# Fitting a nanobody to a halobacterial output domain

A phenylalanine sits on a β-strand of the target, a halobacterial output domain-containing protein from Haladaptatus. Together with nearby aliphatic side chains, it gives the site a hydrophobic patch.

Target sequence: MENTSSSRPGPSIRTTRPDTESITTAVVTAVTEANGTEPATPLYEVIDPDALEDLYQHGSPTVSFEYIGFHVTIDSDRTVSVADVDS

Starting nanobody: EVQLVESGGGVVQPGGSLRLSCAASGFTLSDSNMYWYRQAAGIERELIASIFPGGIIIYVDSVKGRFTISRDNSENTMYLQMNSLRAEDTGLYYCARDPGKKLRLRPRLDYWGQGTLVTVSS

Backbone model:
């Protein structure tokens, strides 16, 4: 397995709590940390944020998707992990 | 005509593995929201995993880390790799299509396969 180091911020890990932060906010924050700046492409162009919130209100799924060159995974405990897809 | 055909079900011991296939015809599988559902005796069909055109993948908690959804666009086929199978995974497994491209809490599934039976027993 080849290891490729990121030339910018490394993976971001953020656990959201239902009473302090929405899952949508946690995703954008984690990606912003990994990207170094707030993304120009809004999250709703990639995934429906209301649907994402509803999924976590009604269950504990694992969701993964790509967003602005990052692989984003939201775990069943609402931990958001962000890793660079390329580079 | 749209058709979905599941295969790969069978009898397996707990801890075993199975790979289910959902062969699609009449549409391009990668352009649709695709779902795996299962139905155990006495229970309504439940969503277990889904894959969307943008590469968005969803797993319910009960199968996380054990099941892997994927697709092969050249064969127009979706797969469900099931590892570490448990007795509670026993049921009839269906693939289904929602022609919309947006993630939905309650998808409007317009086509279903006939199902493939998975039995996990010692």

Every structure and binding outcome here was computed, and none has been checked by experiment. Residues are numbered sequentially along each chain, without an antibody numbering scheme. All replacements were in the nanobody, and each mutant was built from and compared with the best design so far, called the reference.

Mutant 1. When I56→E + I57→H was introduced, the predicted complex was weaker. In the binder's CDR2, I56 had rested against target I47 and F65, while I57 made a backbone hydrogen bond with target S64. The mutant had no reliable pose, plausibly because a carboxylate is costly to bury among hydrophobic groups.

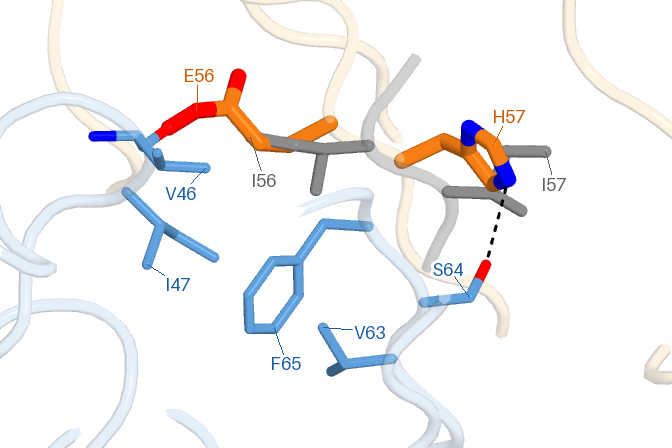
I56→E + I57→H near target I47, S64 and F65, with old side chains gray, new ones orange and target residues blue. Only one of the repeated predictions is pictured each time, with dashes for its possible hydrogen bonds; a bond that most other predictions lack is treated as absent in the text.

Mutant 2. As a result of I58→R + L103→V, predicted affinity decreased. Binder I58 had leaned on target V63, and L103 in CDR3 on target I47, A51 and L55. Adding a charge at one hydrophobic contact and shortening the side chain at another could each explain why no clear binding mode emerged.

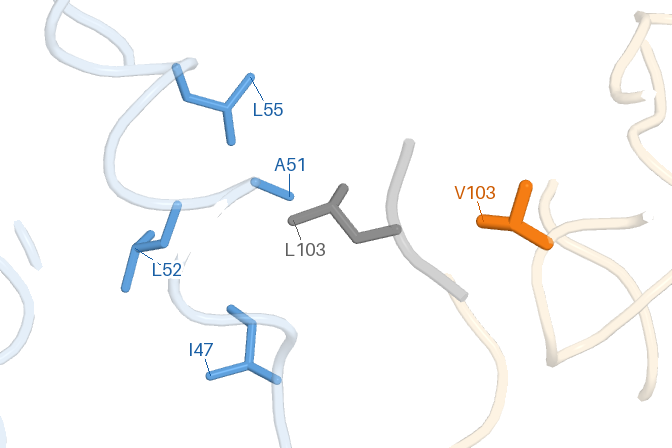
L103→V, overlaid on the earlier pose, near target I47, A51 and L55.

Mutant 3. Compared with the reference, the binder carrying G55→A + I58→V showed a loss of predicted affinity. Binder G55 had only grazed target S64 and F65, but glycine allows backbone shapes that alanine resists. Valine also had less reach toward target V63. Either change may have left the placement uncertain.

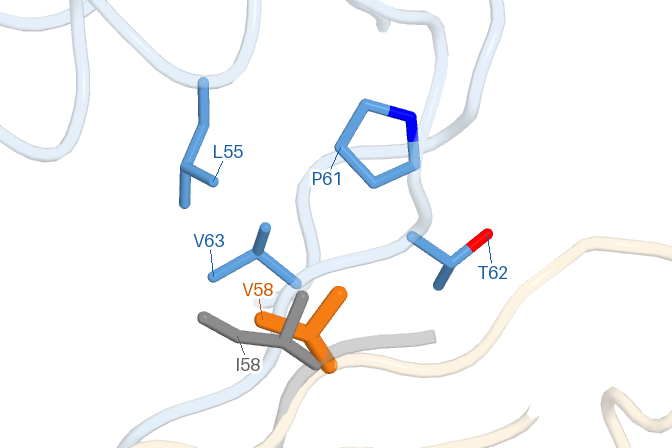
I58→V beside target L55, P61, T62 and V63.

Mutant 4. Once the binder underwent I57→L + R106→I, its complex was predicted to form more readily. Leucine kept the backbone hydrogen bond to target S64, and CDR3 position 106 had no lasting target contact before or after. The contacts did not explain the gain. Both replacements entered the new reference.

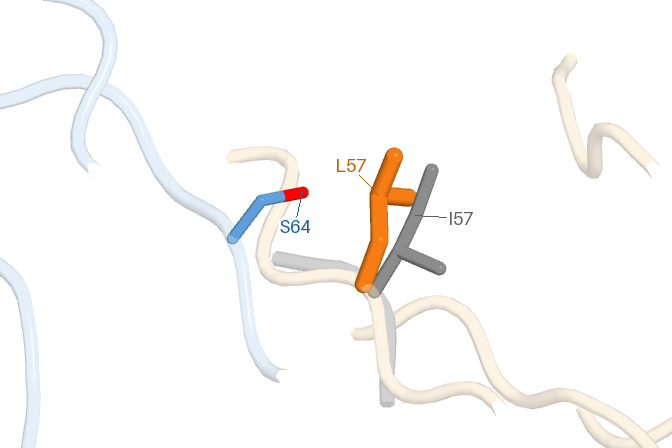
I57→L beside target S64.

Mutant 5. Carrying I58→H + L103→Y, the binder was greatly impaired in predicted binding. In this reference, I58 only brushed target L55, P61, T62 and V63, while L103 sat against target A51. The bulkier, more polar rings may have suited that surface poorly, and no convincing complex appeared.

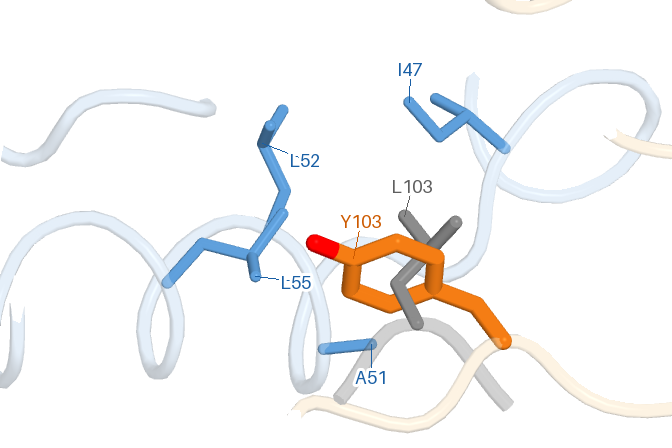
L103→Y, overlaid on the earlier pose, near target I47, A51 and L55.

Mutant 6. Introducing L57→Y + L103→Q sharply lowered predicted binding. Glutamine put a polar amide where leucine had met target A51, a plausible penalty. Tyrosine could in principle have kept the backbone bond to target S64, but the pose was too uncertain to tell.

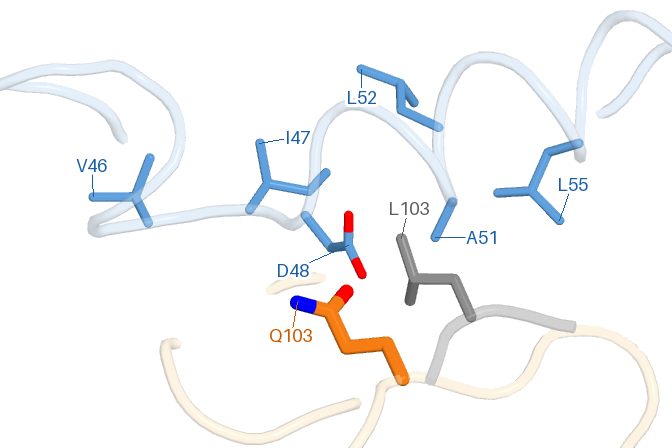
L103→Q, overlaid on the earlier pose, near target I47, D48, A51 and L55.

Mutant 7. When I56→F + L103→M was introduced, the modelled complex was much weaker. The original side chains had touched target I47 and F65 from position 56, and target A51 from position 103. Both replacements were hydrophobic, yet the binder found no settled position, suggesting that shape mattered too.

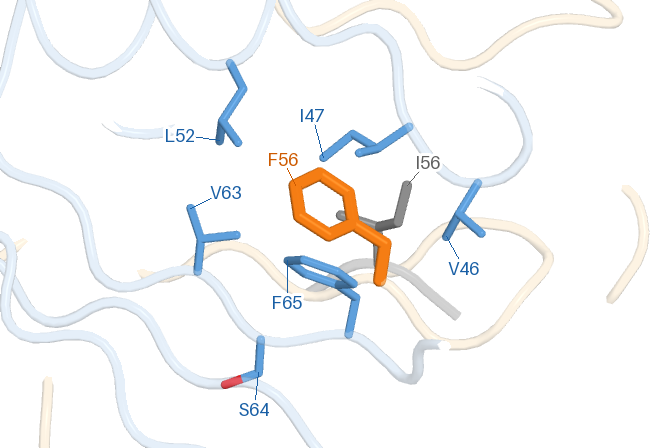
I56→F among target I47, V63 and F65.

Mutant 8. As a result of I56→L + L57→Q, computed affinity fell steeply. Leucine moved the branch point of the side chain that had fitted against target I47 and F65. Glutamine added polarity to the residue whose backbone had paired with target S64. No dependable pose remained, and neither change could be singled out.

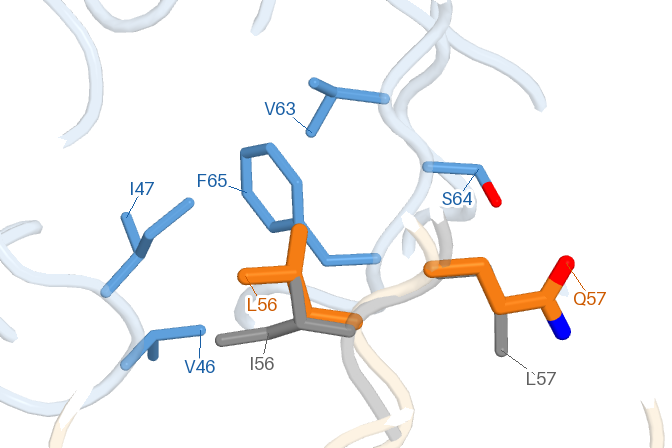
I56→L + L57→Q near target I47, S64 and F65.

Mutant 9. Against the reference, the binder carrying G55→A + I56→L showed a large loss of predicted affinity. Both CDR2 positions had lain by target F65, and the mutant could not be placed reliably. This stretch may be sensitive to small changes in shape, although neither replacement was ever tested alone.

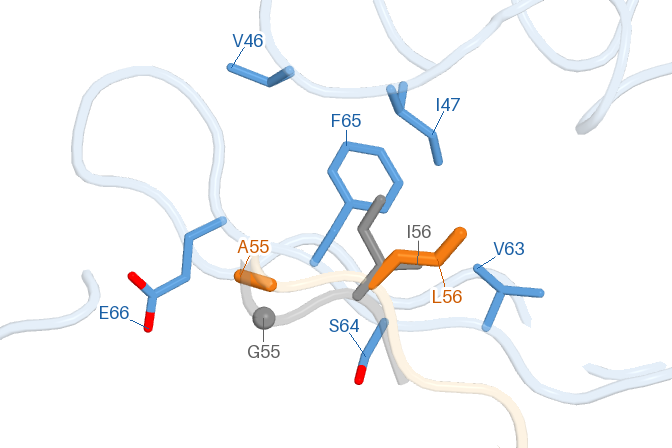
G55→A + I56→L near target I47, S64, F65 and E66.

Mutant 10. After the binder underwent L103→H + R104→K, its complex was expected to form far less readily. Binder R104 had no persistent target contact, and lysine preserved its charge. That made the polar histidine, replacing a leucine against target A51, the likelier reason for the unresolved pose.

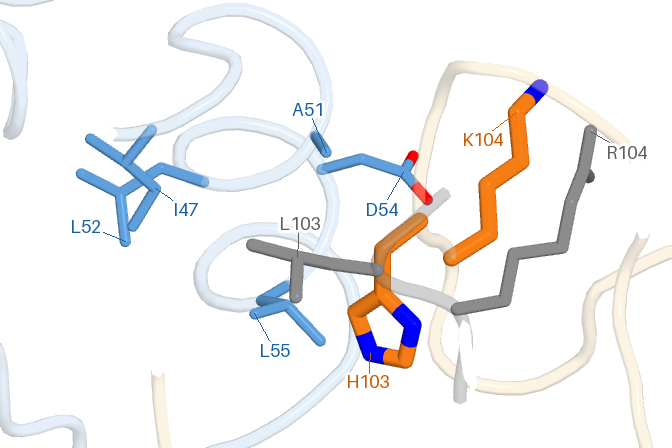
L103→H + R104→K near target A51, D54 and L55.

Mutant 11. Carrying I58→N + L103→G, the binder was severely impaired in modelled binding. Glycine removed the side chain that had met target A51, and asparagine brought polarity near target L55 and V63. Losing hydrophobic surface from both loops probably explained the lack of a defined complex.

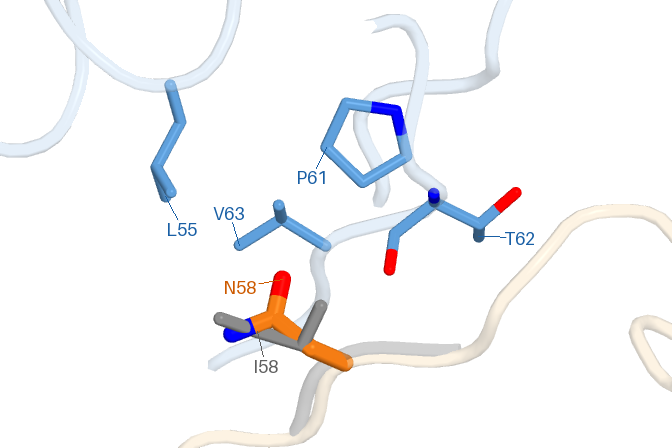
I58→N, overlaid on the earlier pose, near target L55, P61 and V63.

Mutant 12. Introducing I58→M + Y59→F greatly lowered predicted binding. Binder Y59 had bonded to target T62 through its backbone, which does not require the hydroxyl, and I58 had touched the target only lightly. These contacts did not explain why such conservative replacements left no trustworthy pose.

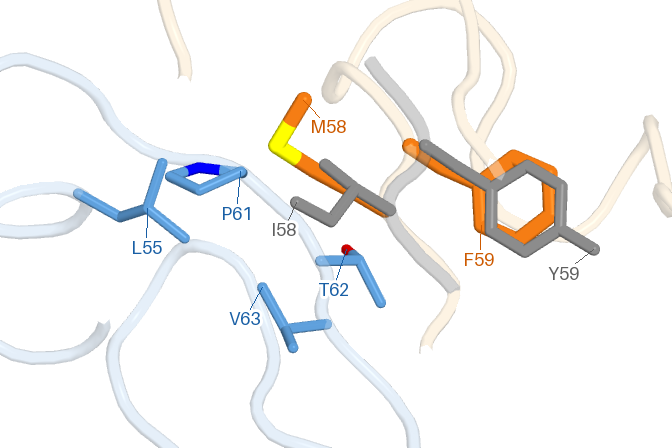
I58→M + Y59→F beside target L55, P61, T62 and V63.

Mutant 13. When L105→Y + L109→I was introduced, the predicted complex was tighter. In CDR3, L105 had contacted target L55 and H58, whereas tyrosine rested on target H58 alone. Position 109 made no stable target contact either way. An aromatic ring may suit the histidine, though the two replacements were not separated. Both were carried forward.

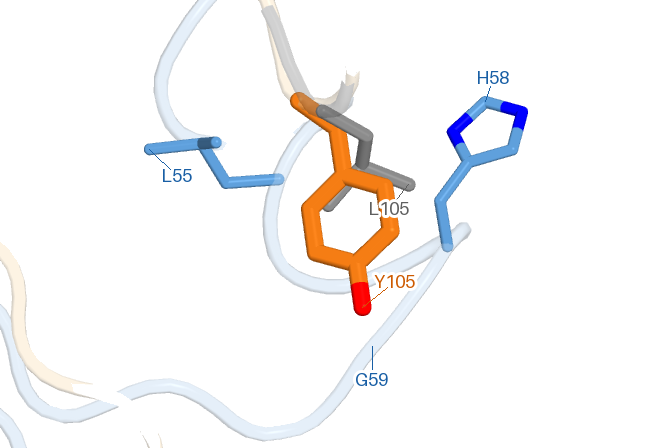
L105→Y beside target L55, H58 and G59.

Mutant 14. As a result of I56→E + R104→E, predicted affinity dropped sharply. Binder I56 had pressed against target I47, while R104 skimmed target L55. As in mutant 1, glutamate at 56 came with an uncertain pose. Extra negative charge may also have been unwelcome on this acidic target.

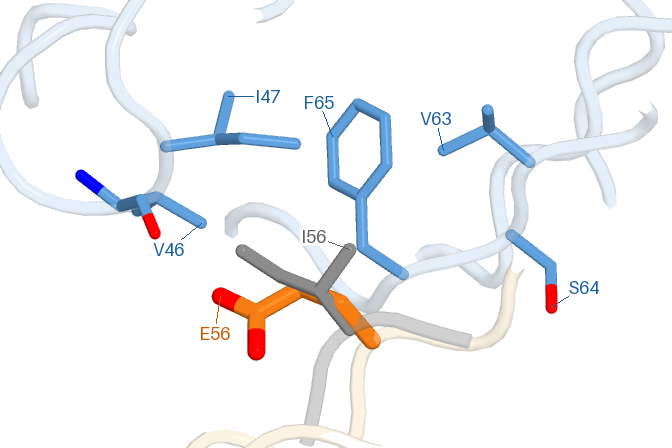
I56→E near target V46, I47 and F65.

Mutant 15. Relative to the reference, the binder carrying L103→P + Y105→L showed a heavy loss of computed affinity. L103 had covered target A51 and L55, and Y105 had met target H58. Proline may have distorted CDR3 just as the aromatic contact was removed, and the binder's placement became unclear.

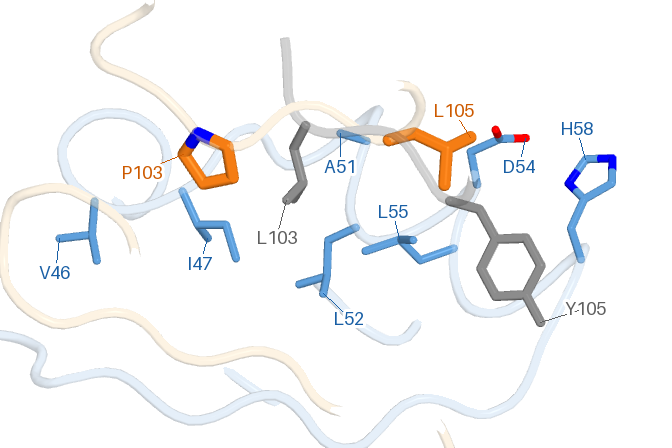
L103→P + Y105→L near target A51, L55 and H58.

Mutant 16. Once the binder underwent I56→Q + Y59→V, its complex was predicted to form less readily. Glutamine lay against target I47 and F65 and hydrogen-bonded to the backbone of target V46. Valine kept the backbone bond with target T62, and binder L103 gained contact with target I47. The cost of burying an amide or losing the tyrosine ring may have outweighed these additions.

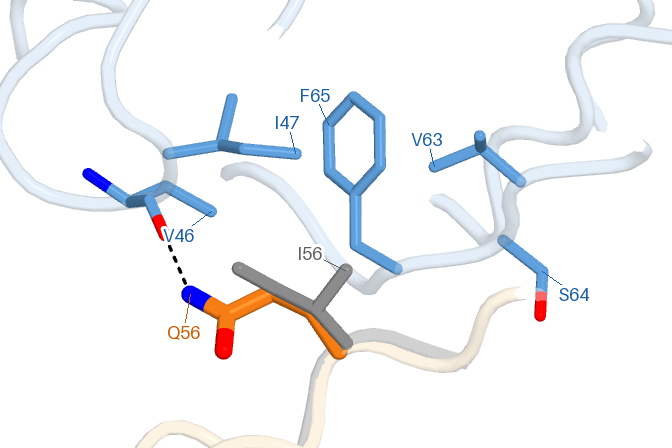
I56→Q beside target V46, I47 and F65.

Mutant 17. Carrying I56→W + L103→Y, the binder was strongly impaired in predicted binding. Tryptophan spread across target I47, L55, V63 and F65, and tyrosine retained the contacts with target A51 and L55. Binder L57 settled against target S64, but binder I58 lost its hold on target V63. The large rings may have gained contact at the expense of overall fit.

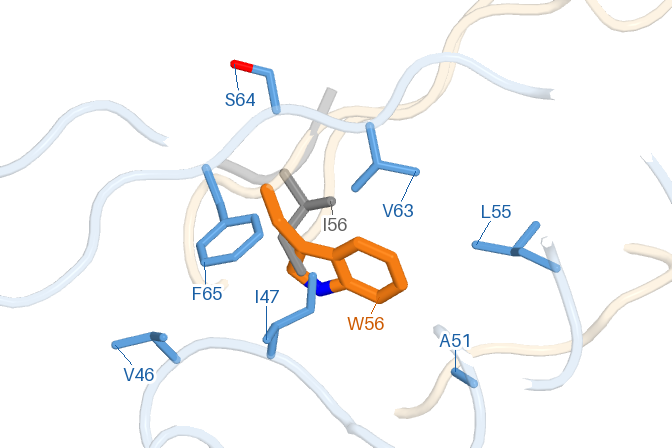
I56→W among target I47, L55, V63 and F65.

Mutant 18. Introducing L57→E + Y105→L lowered modelled binding by a wide margin. Glutamate added negative charge at the backbone pairing with target S64, and leucine removed the ring beside target H58. No clear pose survived. Since earlier references had docked with leucine at 105, the glutamate probably contributed.

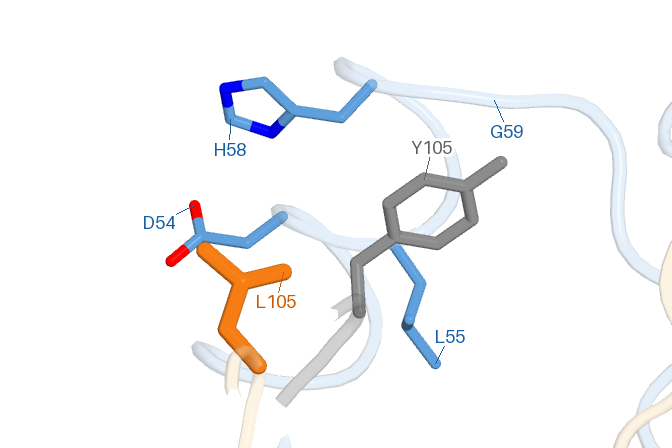
Y105→L near target D54, L55, H58 and G59.

Mutant 19. When I58→L + R108→D was introduced, the predicted complex was much tighter. Where isoleucine had rested on target V63, leucine also reached target L55 and P61. Binder Y105 gained contact with target P61, and binder I106 with target H58. Leucine's branching may have let both loops seat better, although position 108, with no steady target contact in either form, could have acted indirectly. Both replacements were kept.

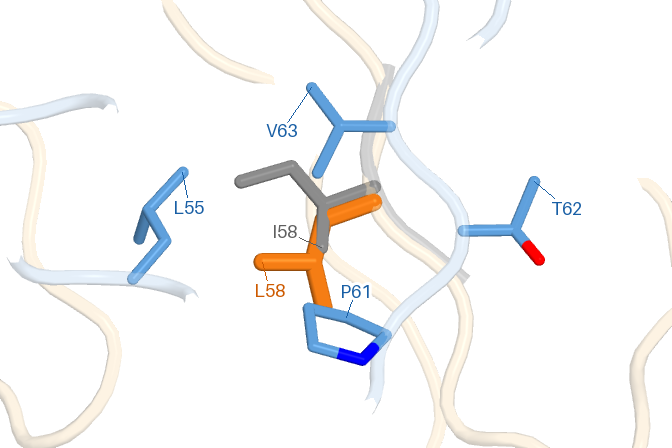
I58→L beside target L55, P61, T62 and V63.

The best design was mutant 19, which combined I57→L + I58→L + L105→Y + R106→I + R108→D + L109→I. It had a confidently modelled interface and was predicted to bind far better than the starting nanobody.

Final sequence: EVQLVESGGGVVQPGGSLRLSCAASGFTLSDSNMYWYRQAAGIERELIASIFPGGILLYVDSVKGRFTISRDNSENTMYLQMNSLRAEDTGLYYCARDPGKKLRYIPDIDYWGQGTLVTVSS

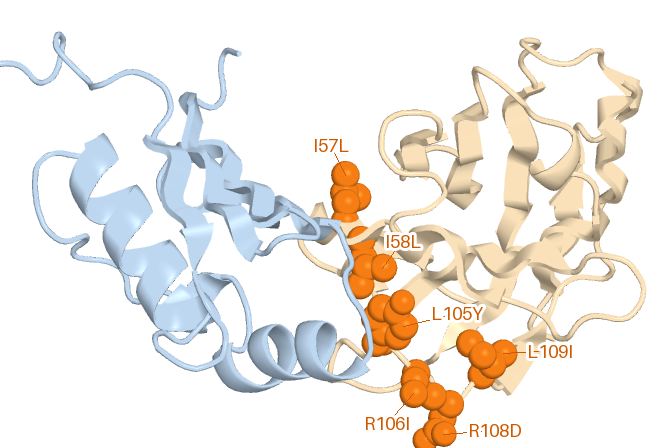
The whole final complex, with the target pale blue, the binder pale orange and side chains that differ from the start as orange spheres.

For this target, the predictions favored a CDR2 that paired with the target's strand, through backbone hydrogen bonds from binder L57 and Y59 to target S64 and T62. Medium-sized aliphatic side chains covered the hydrophobic patch: binder I56 on target I47 and F65, binder L58 on target L55, P61 and V63, and binder L103 on target A51 and L55.

They also favored an aromatic Y105 and a hydrophobic I106 on the binder, next to target H58. In the framework, D61 hydrogen-bonded to target S76 and K64 formed a salt bridge with target D75, though neither was varied. Designs with charged, polar or aromatic residues at binder positions 56, 58 and 103 were disfavored, as were those that shortened 58 or 103 or put alanine in place of G55. Because all replacements came in pairs, these preferences for single positions remain inferences.